# Fitting a minibinder to a MerR family regulator

A phenylalanine, set on a helix just after a lysine and an arginine, is the most distinctive residue of this site. It belongs to our target, a MerR family DNA-binding transcriptional regulator from Pseudomonadota, of which the sequence may be only one domain.

Target: MKIGELAKRMQLAPSKIRFYESIGLLPKVSRSANGYRDYSPETEAVLNLIVQGQQAGFSLDELRPLLPSDSVNWDHSALVDALRKKLTETEKLEAKLKQNKRHLRSILEQVEAKPEDVSCAENARRVITAMGLDWK

Starting minibinder, 68 residues: SSEEEDAIASRVLREFIARNGPPSVAAQLEAQSEYFDSVDDDDDNEERDRALMAAFRRALERQLRRHQ

Predicted starting complex, target first:
Amino acid sequence: MKIGELAKRMQLAPSKIRFYESIGLLPKVSRSANGYRDYSPETEAVLNLIVQGQQAGFSLDELRPLLPSDSVNWDHSALVDALRKKLTETEKLEAKLKQNKRHLRSILEQVEAKPEDVSCAENARRVITAMGLDWK
Amino acid sequence: SSEEEDAIASRVLREFIARNGPPSVAAQLEAQSEYFDSVDDDDDNEERDRALMAAFRRALERQLRRHQ
């Protein structure tokens, strides 16, 4: 298929597809009789892996050894290990974000509960002091 | 043409450095990936894309020489 159709299927700009090709992530692209690039179903599958991998938080350098280089010979064990490692890393980040959310909610509750007879400056000092004790 | 692509590549790299510090080669690839995520779909120009990718390579090489 031509780059225009592939770009539409992948919801990518043609320039993005050429970028992946230029850095060596795609299978070798053949040419049609007219000299246009002719992208294979294999190339579409590799692009899908790259897009899904980036959405899952993999860098391009992390993806490179996981992609087929000379054939569609997939190292199942290496892929599973990479996915498990990334999932563990993601779970740790999720726990950290959950903790951050709890802290923000506590701060917001203290700010919104400002006593009527306390200035904004006095209330801010009160909230900061409470946060300092909680963050230790 | 190539001057315009060099200007784009220099701006993208400069903005990346401001966010993330000096680039490794790996970090430069991520910056280029982010740029191509923002490209409008009606600019299908293979020759410009090749020139821009070459400009990114030149910009990275200049930065690496400055820091060695």
């Amino acid at each position: 298929m031509k780059i225009g159709e592939l770009a539409k299927r992948m919801q990518l700009a043609p320039s993005k597809i050429r970028f992946y090709e230029s850095i060596g992530l795609l299978p070798k692209v053949s040419r049609s009789a007219n000299g246009y690039r002719d992208y294979s179903p294999e190339t579409e599958a590799v692009l899908n892996l790259i897009v899904q991998g980036q959405q899952a938080g993999f860098s391009l350098d992390e993806l490179r050894p996981l992609l087929p280089s000379d054939s569609v010979n997939w190292d199942h064990s290496a892929l599973v290990d990479a996915l498990r490692k990334k999932l563990t890393e993601t779970e740790k980040l999720e726990a950290k974000l959950k903790q951050n959310k709890r802290h923000l909610r506590s701060i917001l509750e203290q700010v919104e509960a400002k006593p009527e007879d306390v200035s904004c400056a006095e209330n801010a000092r009160r909230v900061i002091t409470a946060m300092g004790l909680d963050w230790k | 043409s190539s001057e315009e692509e060099d200007a784009i590549a220099s701006r993208v790299l400069r903005e990346f450095i401001a966010r993330n510090g000096p680039p490794s080669v790996a970090a430069q690839l991520e910056a280029q990936s982010e740029y191509f995520d923002s490209v409008d779909d009606d600019d299908d120009n293979e020759e410009r894309d090749r020139a821009l990718m070459a400009a990114f390579r030149r910009a990275l090489e200049r930065q690496l020489r400055r820091h060695q």

Every structure and binding outcome here is computed, not measured. Each step mutates the best design so far, the parent, and is compared with it.

## Helix 2 and the loop beyond it

Step 1 makes Q32F and F36Y on binder helix 2. The starting design has no reliable docking position, so none of its residues can be assigned contacts. Carrying this pair, the binder is predicted to interact more weakly than the parent. The added ring and hydroxyl leave the pose unsettled, with no contacts to explain the loss.

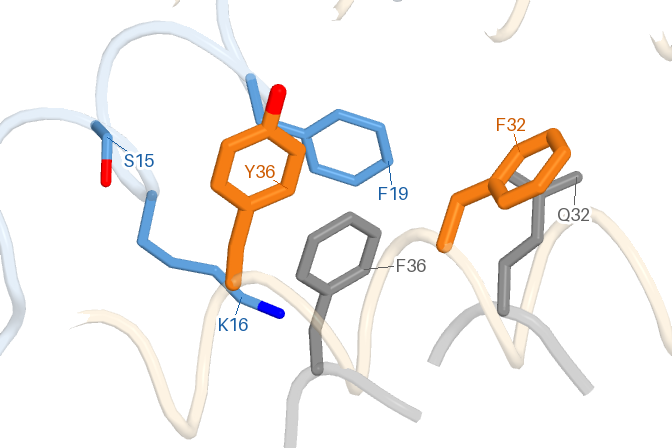
F36Y and Q32F, with the parent laid onto the new pose, old side chains gray, new ones orange, and target Ser15, Lys16 and Phe19 blue. These views use one predicted model apiece and draw its polar contacts as dashes; the discussion ignores those that don't recur across predictions.

Step 2 exchanges two acids, with D44E in the loop and E46D on helix 3. If tested, it should come out behind the parent. Charge is conserved, so side-chain length may matter, but there is no dependable pose to check.

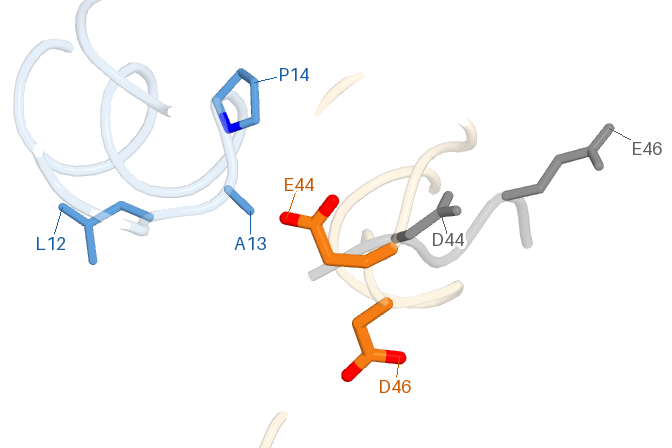
D44E and E46D near target Leu12, Ala13 and Pro14, with the parent laid onto the new pose.

Step 3 combines L29I, E30R and Q32N on helix 2 with D44L in the loop. Per the model, the set probably lowers affinity. It removes two acids and adds a base, but the placement stays uncertain and no single cause emerges.

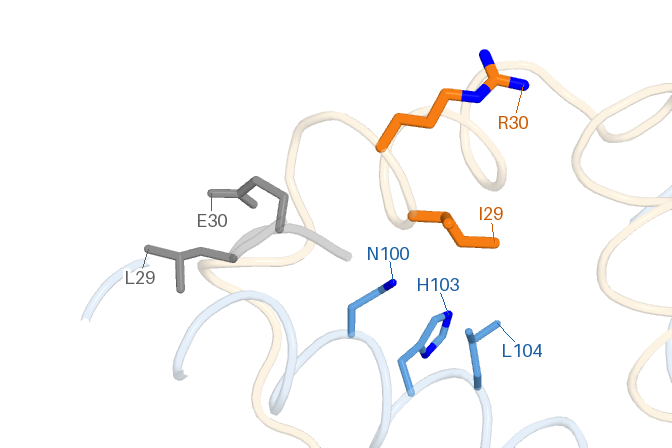
L29I and E30R near target Asn100, His103 and Leu104, with the parent laid onto the new pose.

## Across the three helices

Step 4 makes R11A and A18E on helix 1, S33A on helix 2 and M53F on helix 3. The modelled interaction is weaker than the parent's. With the docking still unresolved, this variant alone cannot separate the four mutations.

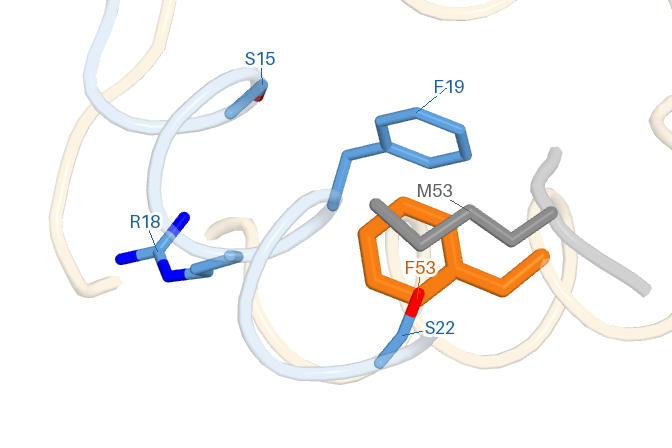
M53F with target Ser15, Arg18, Phe19 and Ser22.

Step 5 takes only S33A and M53F. This version should come out about level with the parent, which stays. It has no settled pose either, but the comparison suggests that the helix 1 pair accounts for the loss in step 4.

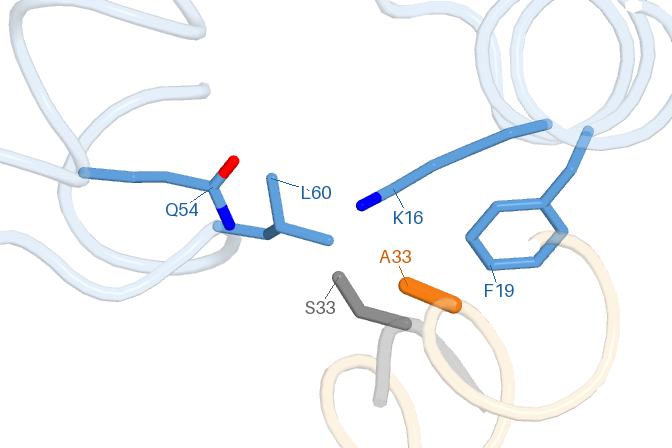
S33A with target Lys16, Phe19, Gln54 and Leu60.

Step 6 pairs Q32R on helix 2 with N45G in the loop. By prediction, they probably reduce affinity. Glycine may loosen the loop, or the positive charge may be unwelcome, though without a trustworthy pose both are guesses.

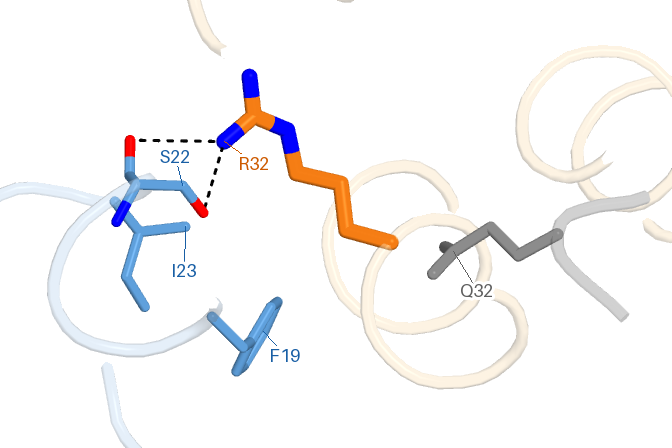
Q32R near target Phe19, Ser22 and Ile23, with the parent laid onto the new pose.

Step 7 brings E30T, Q32Y and D37Q to helix 2 and D49L to helix 3. With these, the binder is expected to hold the target more weakly than the parent does. Three acids disappear, which could matter for a site with basic residues, but no firm contacts show it.

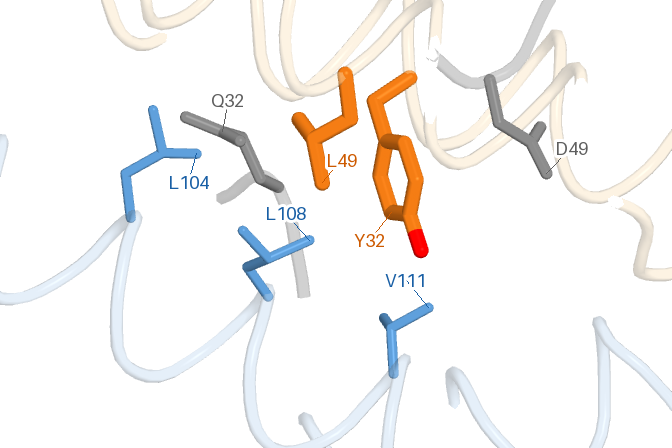
D49L and Q32Y near target Leu104, Leu108 and Val111, with the parent laid onto the new pose.

Step 8 makes E30V and Q32L on helix 2, D44S in the loop and E46P on helix 3. In a test, it should trail the parent. Again three acids are lost, and again the pose is too uncertain to give a reason.

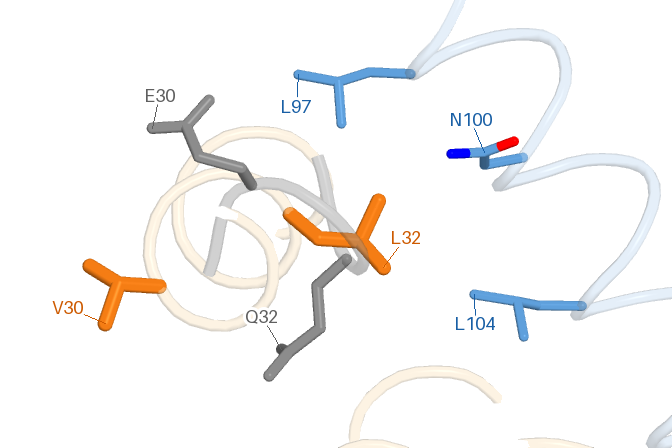
E30V and Q32L near target Leu97, Asn100 and Leu104, with the parent laid onto the new pose.

Step 9 revisits S33A and M53F, adding S38Q on helix 2 and N45D in the loop. Per the model, affinity probably does not change, and the parent stays. The docking remains undefined, and beside step 5 the two additions together seem to matter little.

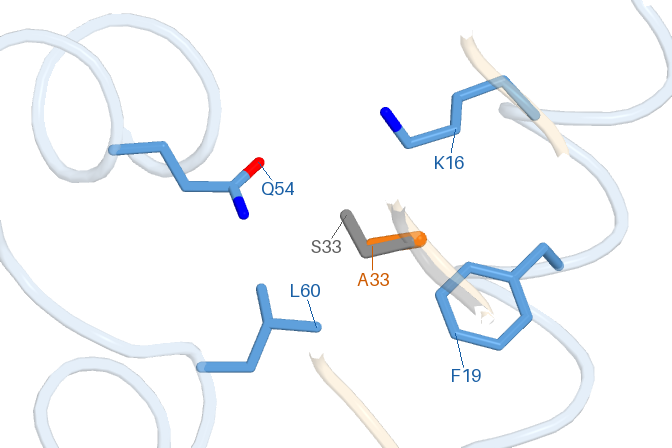
S33A beside target Lys16, Phe19, Gln54 and Leu60.

Step 10 makes D37P on helix 2 and E46R on helix 3. The computed interaction is weaker than the parent's. Proline tends to disrupt a helix and arginine reverses a charge, but there is no reliable complex in which to judge either.

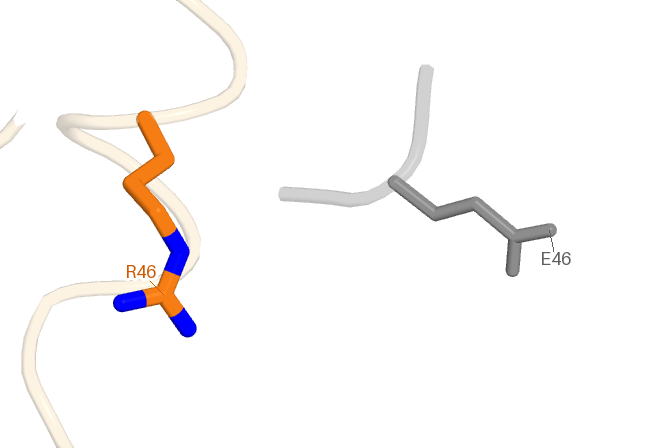
E46R, with the parent laid onto the new pose and no target residue near enough to draw.

## The faces of helices 2 and 3

Step 11 makes F36W on helix 2 and M53L on helix 3, still in the starting design, where neither old residue has assignable contacts. If tested, it should come out ahead, and it becomes the parent.

Now there is a pose to read. Binder Trp36 rests against target Ser15, Lys16 and Phe19, while binder Leu53 meets target Arg18, Phe19 and Ser22. Two helices converge on the target's phenylalanine, and burying its ring plausibly fixes the orientation. Neither mutation can take the credit alone.

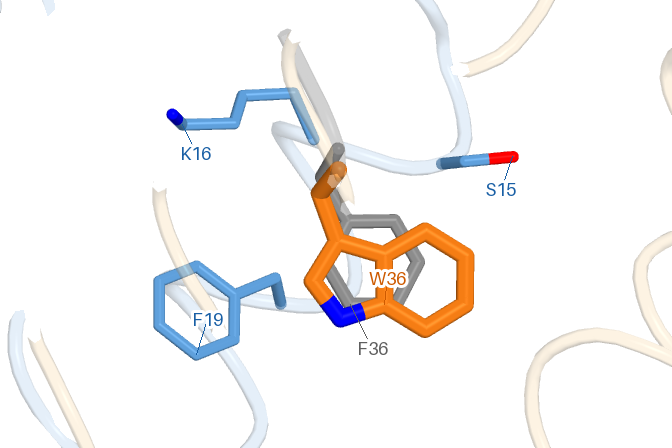
F36W with target Ser15, Lys16 and Phe19.

Step 12 makes L29E, Q32M, W36F and L53F. In the parent, Leu29 only grazes target Phe19, Ile23, Leu60, Asp61 and Arg64. Binder Gln32 lies against target Phe19, and positions 36 and 53 make the contacts just described. The model indicates a large gain in affinity, and all four mutations are carried forward.

Binder Glu29 leans on target Ile23 and forms a salt bridge with Arg64, though it also sits near the target's negative Asp61. Binder Met32, Phe36 and Phe53 keep their predecessors' partners, so target Phe19 is now surrounded by a flexible thioether and two phenyl rings. Elsewhere, binder Glu30 gains contact with target Leu60, and binder Ala26 leaves target Asp61. Binder Arg50 loses its salt bridge to target Glu21 but also escapes the like charge of target Arg18.

My inference is that a more hydrophobic enclosure and the new salt bridge work together, although the mutations are not isolated. Phe53 is evidently no guarantee, since it brings no predicted gain alongside S33A in steps 5 and 9.

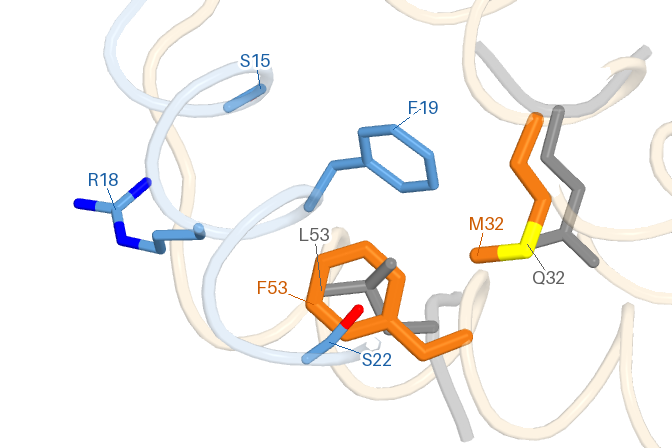
L53F and Q32M with target Ser15, Arg18, Phe19 and Ser22.

Step 13 makes M32I and D44E. The parent's Met32 touches target Phe19, while its loop residue Asp44 sits against target Pro14 and pairs with Arg18. Carrying these mutations, the binder forms a far weaker predicted interaction than the parent.

Ile32 still reaches target Phe19, but Glu44 finds no lasting partner. Binder Ser33 also comes off that ring, while binder Ala26 regains target Asp61 and binder Glu29 moves away from it. The longer acid probably misplaces the loop's charge, and the branched isoleucine may reseat helix 2. Either could account for the drop.

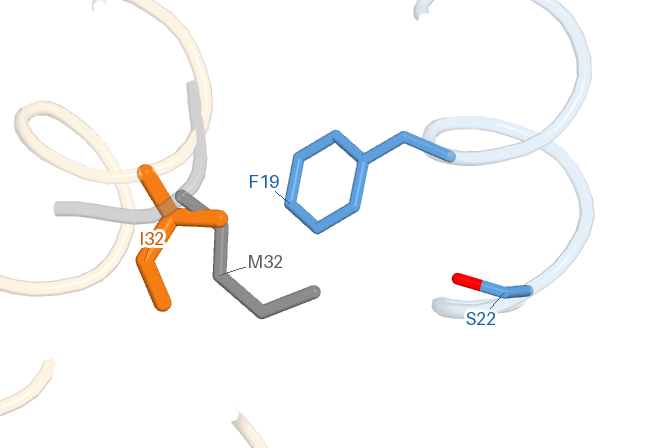
M32I with target Phe19 and Ser22.

## The polar rim and the acidic loop

Step 14 makes E29K, D41L, E46D and F53S. The parent's Glu29 bridges to target Arg64, and its Asp41 hydrogen bonds to the backbone of target Ala13. Its Glu46 lies along target Arg18 and pairs with Arg37, and its Phe53 covers target Arg18, Phe19 and Ser22. If tested, the variant should fall far behind the parent.

The binder can no longer be placed reliably. In the parent's pose, Lys29 would face the positive target Arg64, Leu41 could make no side-chain hydrogen bond, Asp46 would have less reach, and Ser53 would uncover part of the target's ring. Any of these could contribute.

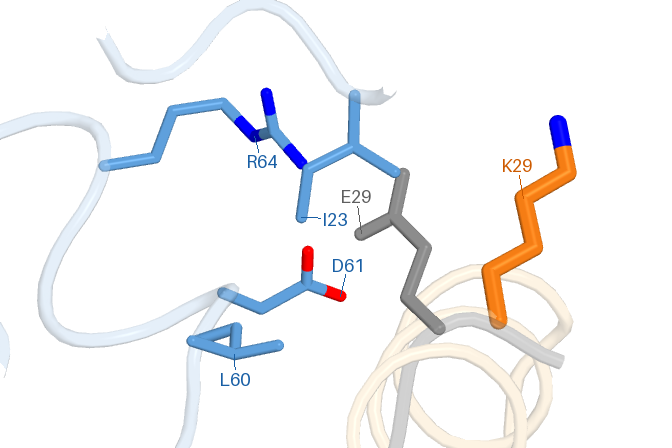
E29K with target Ile23, Leu60, Asp61 and Arg64, the variant laid onto the parent's pose.

Step 15 makes E29L, S33A, E46P and F53M. Binder Ser33 hydrogen bonds to target Lys16 and Gln54, also binds that lysine through a backbone hydrogen bond, and touches target Phe19. The other three positions have the partners given above. Per the model, the set probably lowers affinity sharply.

Once more the pose becomes undefined. The likely costs are two salt bridges, the serine's hydroxyl and an aromatic contact. Met32 is still present, so it cannot hold the interface together against these changes.

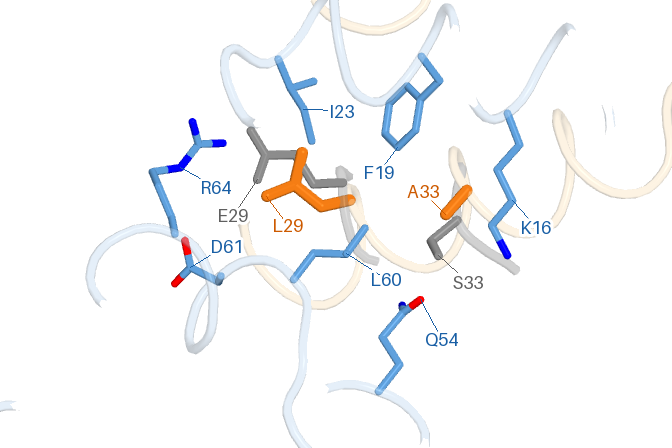
E29L and S33A with target Lys16, Phe19, Ile23, Gln54, Leu60, Asp61 and Arg64.

Step 16 makes S33M and D44W, replacing the serine that bonds to target Lys16 and Gln54 and the aspartate that pairs with target Arg18. The resulting interaction is predicted to be far weaker than the parent's.

The binder docks in a shifted position. Met33 touches target Lys16 and Phe19 without the hydrogen bonds. Trp44 lies against target Ile3, Arg18 and Arg37, with a backbone hydrogen bond to the last. Binder Phe36 picks up target Arg18 and Ser22, while binder Glu29 leaves target Ile23, Asp61 and Arg64 for Phe19. The added bulk seems to buy packing at too high a price in polar contacts.

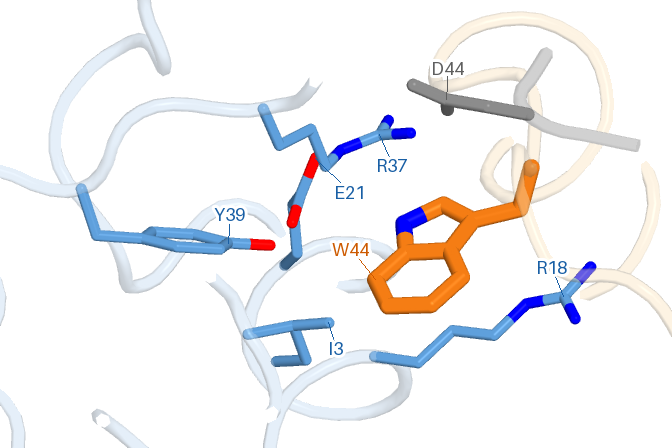
D44W with target Ile3, Arg18, Glu21, Arg37 and Tyr39, the parent laid onto the new pose.

## The whole interface

The best design comes from step 12 and is predicted to bind far better than the start, with a well-defined interface. Position 36 has returned to phenylalanine, so the net mutations are L29E, Q32M and M53F.

Final design: SSEEEDAIASRVLREFIARNGPPSVAAQEEAMSEYFDSVDDDDDNEERDRALFAAFRRALERQLRRHQ

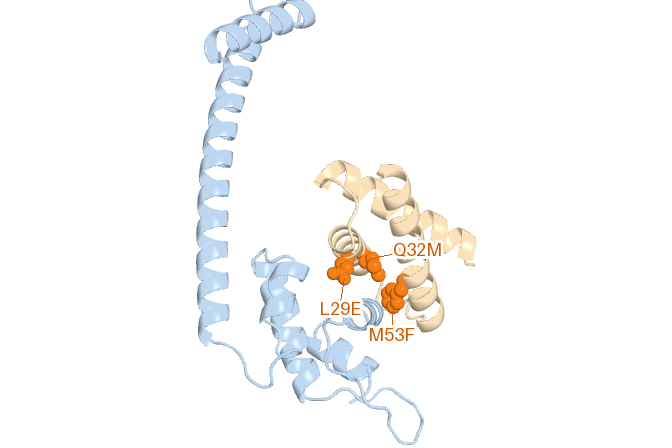
The final complex, with the target pale blue, the binder pale orange, and side chains that differ from the start as orange spheres.

The predictions favor enclosing target Phe19 with hydrophobic side chains from two helices: methionine at binder position 32 and phenylalanines at 36 and 53. Beside them, position 33 suits a small serine that can hydrogen bond to target Lys16 and Gln54.

Around this core they favor acids. Binder Glu29 pairs with target Arg64, binder Asp37 with target Lys16, binder Asp44 and Asp49 with target Arg18, and binder Glu46 with target Arg37. Binder Glu30 and Asp41 hydrogen bond to the target backbone at Leu60 and Ala13, respectively.

Because the mutations come in groups, the warnings apply to combinations. The predictions disfavor those that remove, reverse or resize the rim acids, put a branched isoleucine at 32, add bulk at 33 and 44, or give up the ring at 53 along with the polar contacts around the core.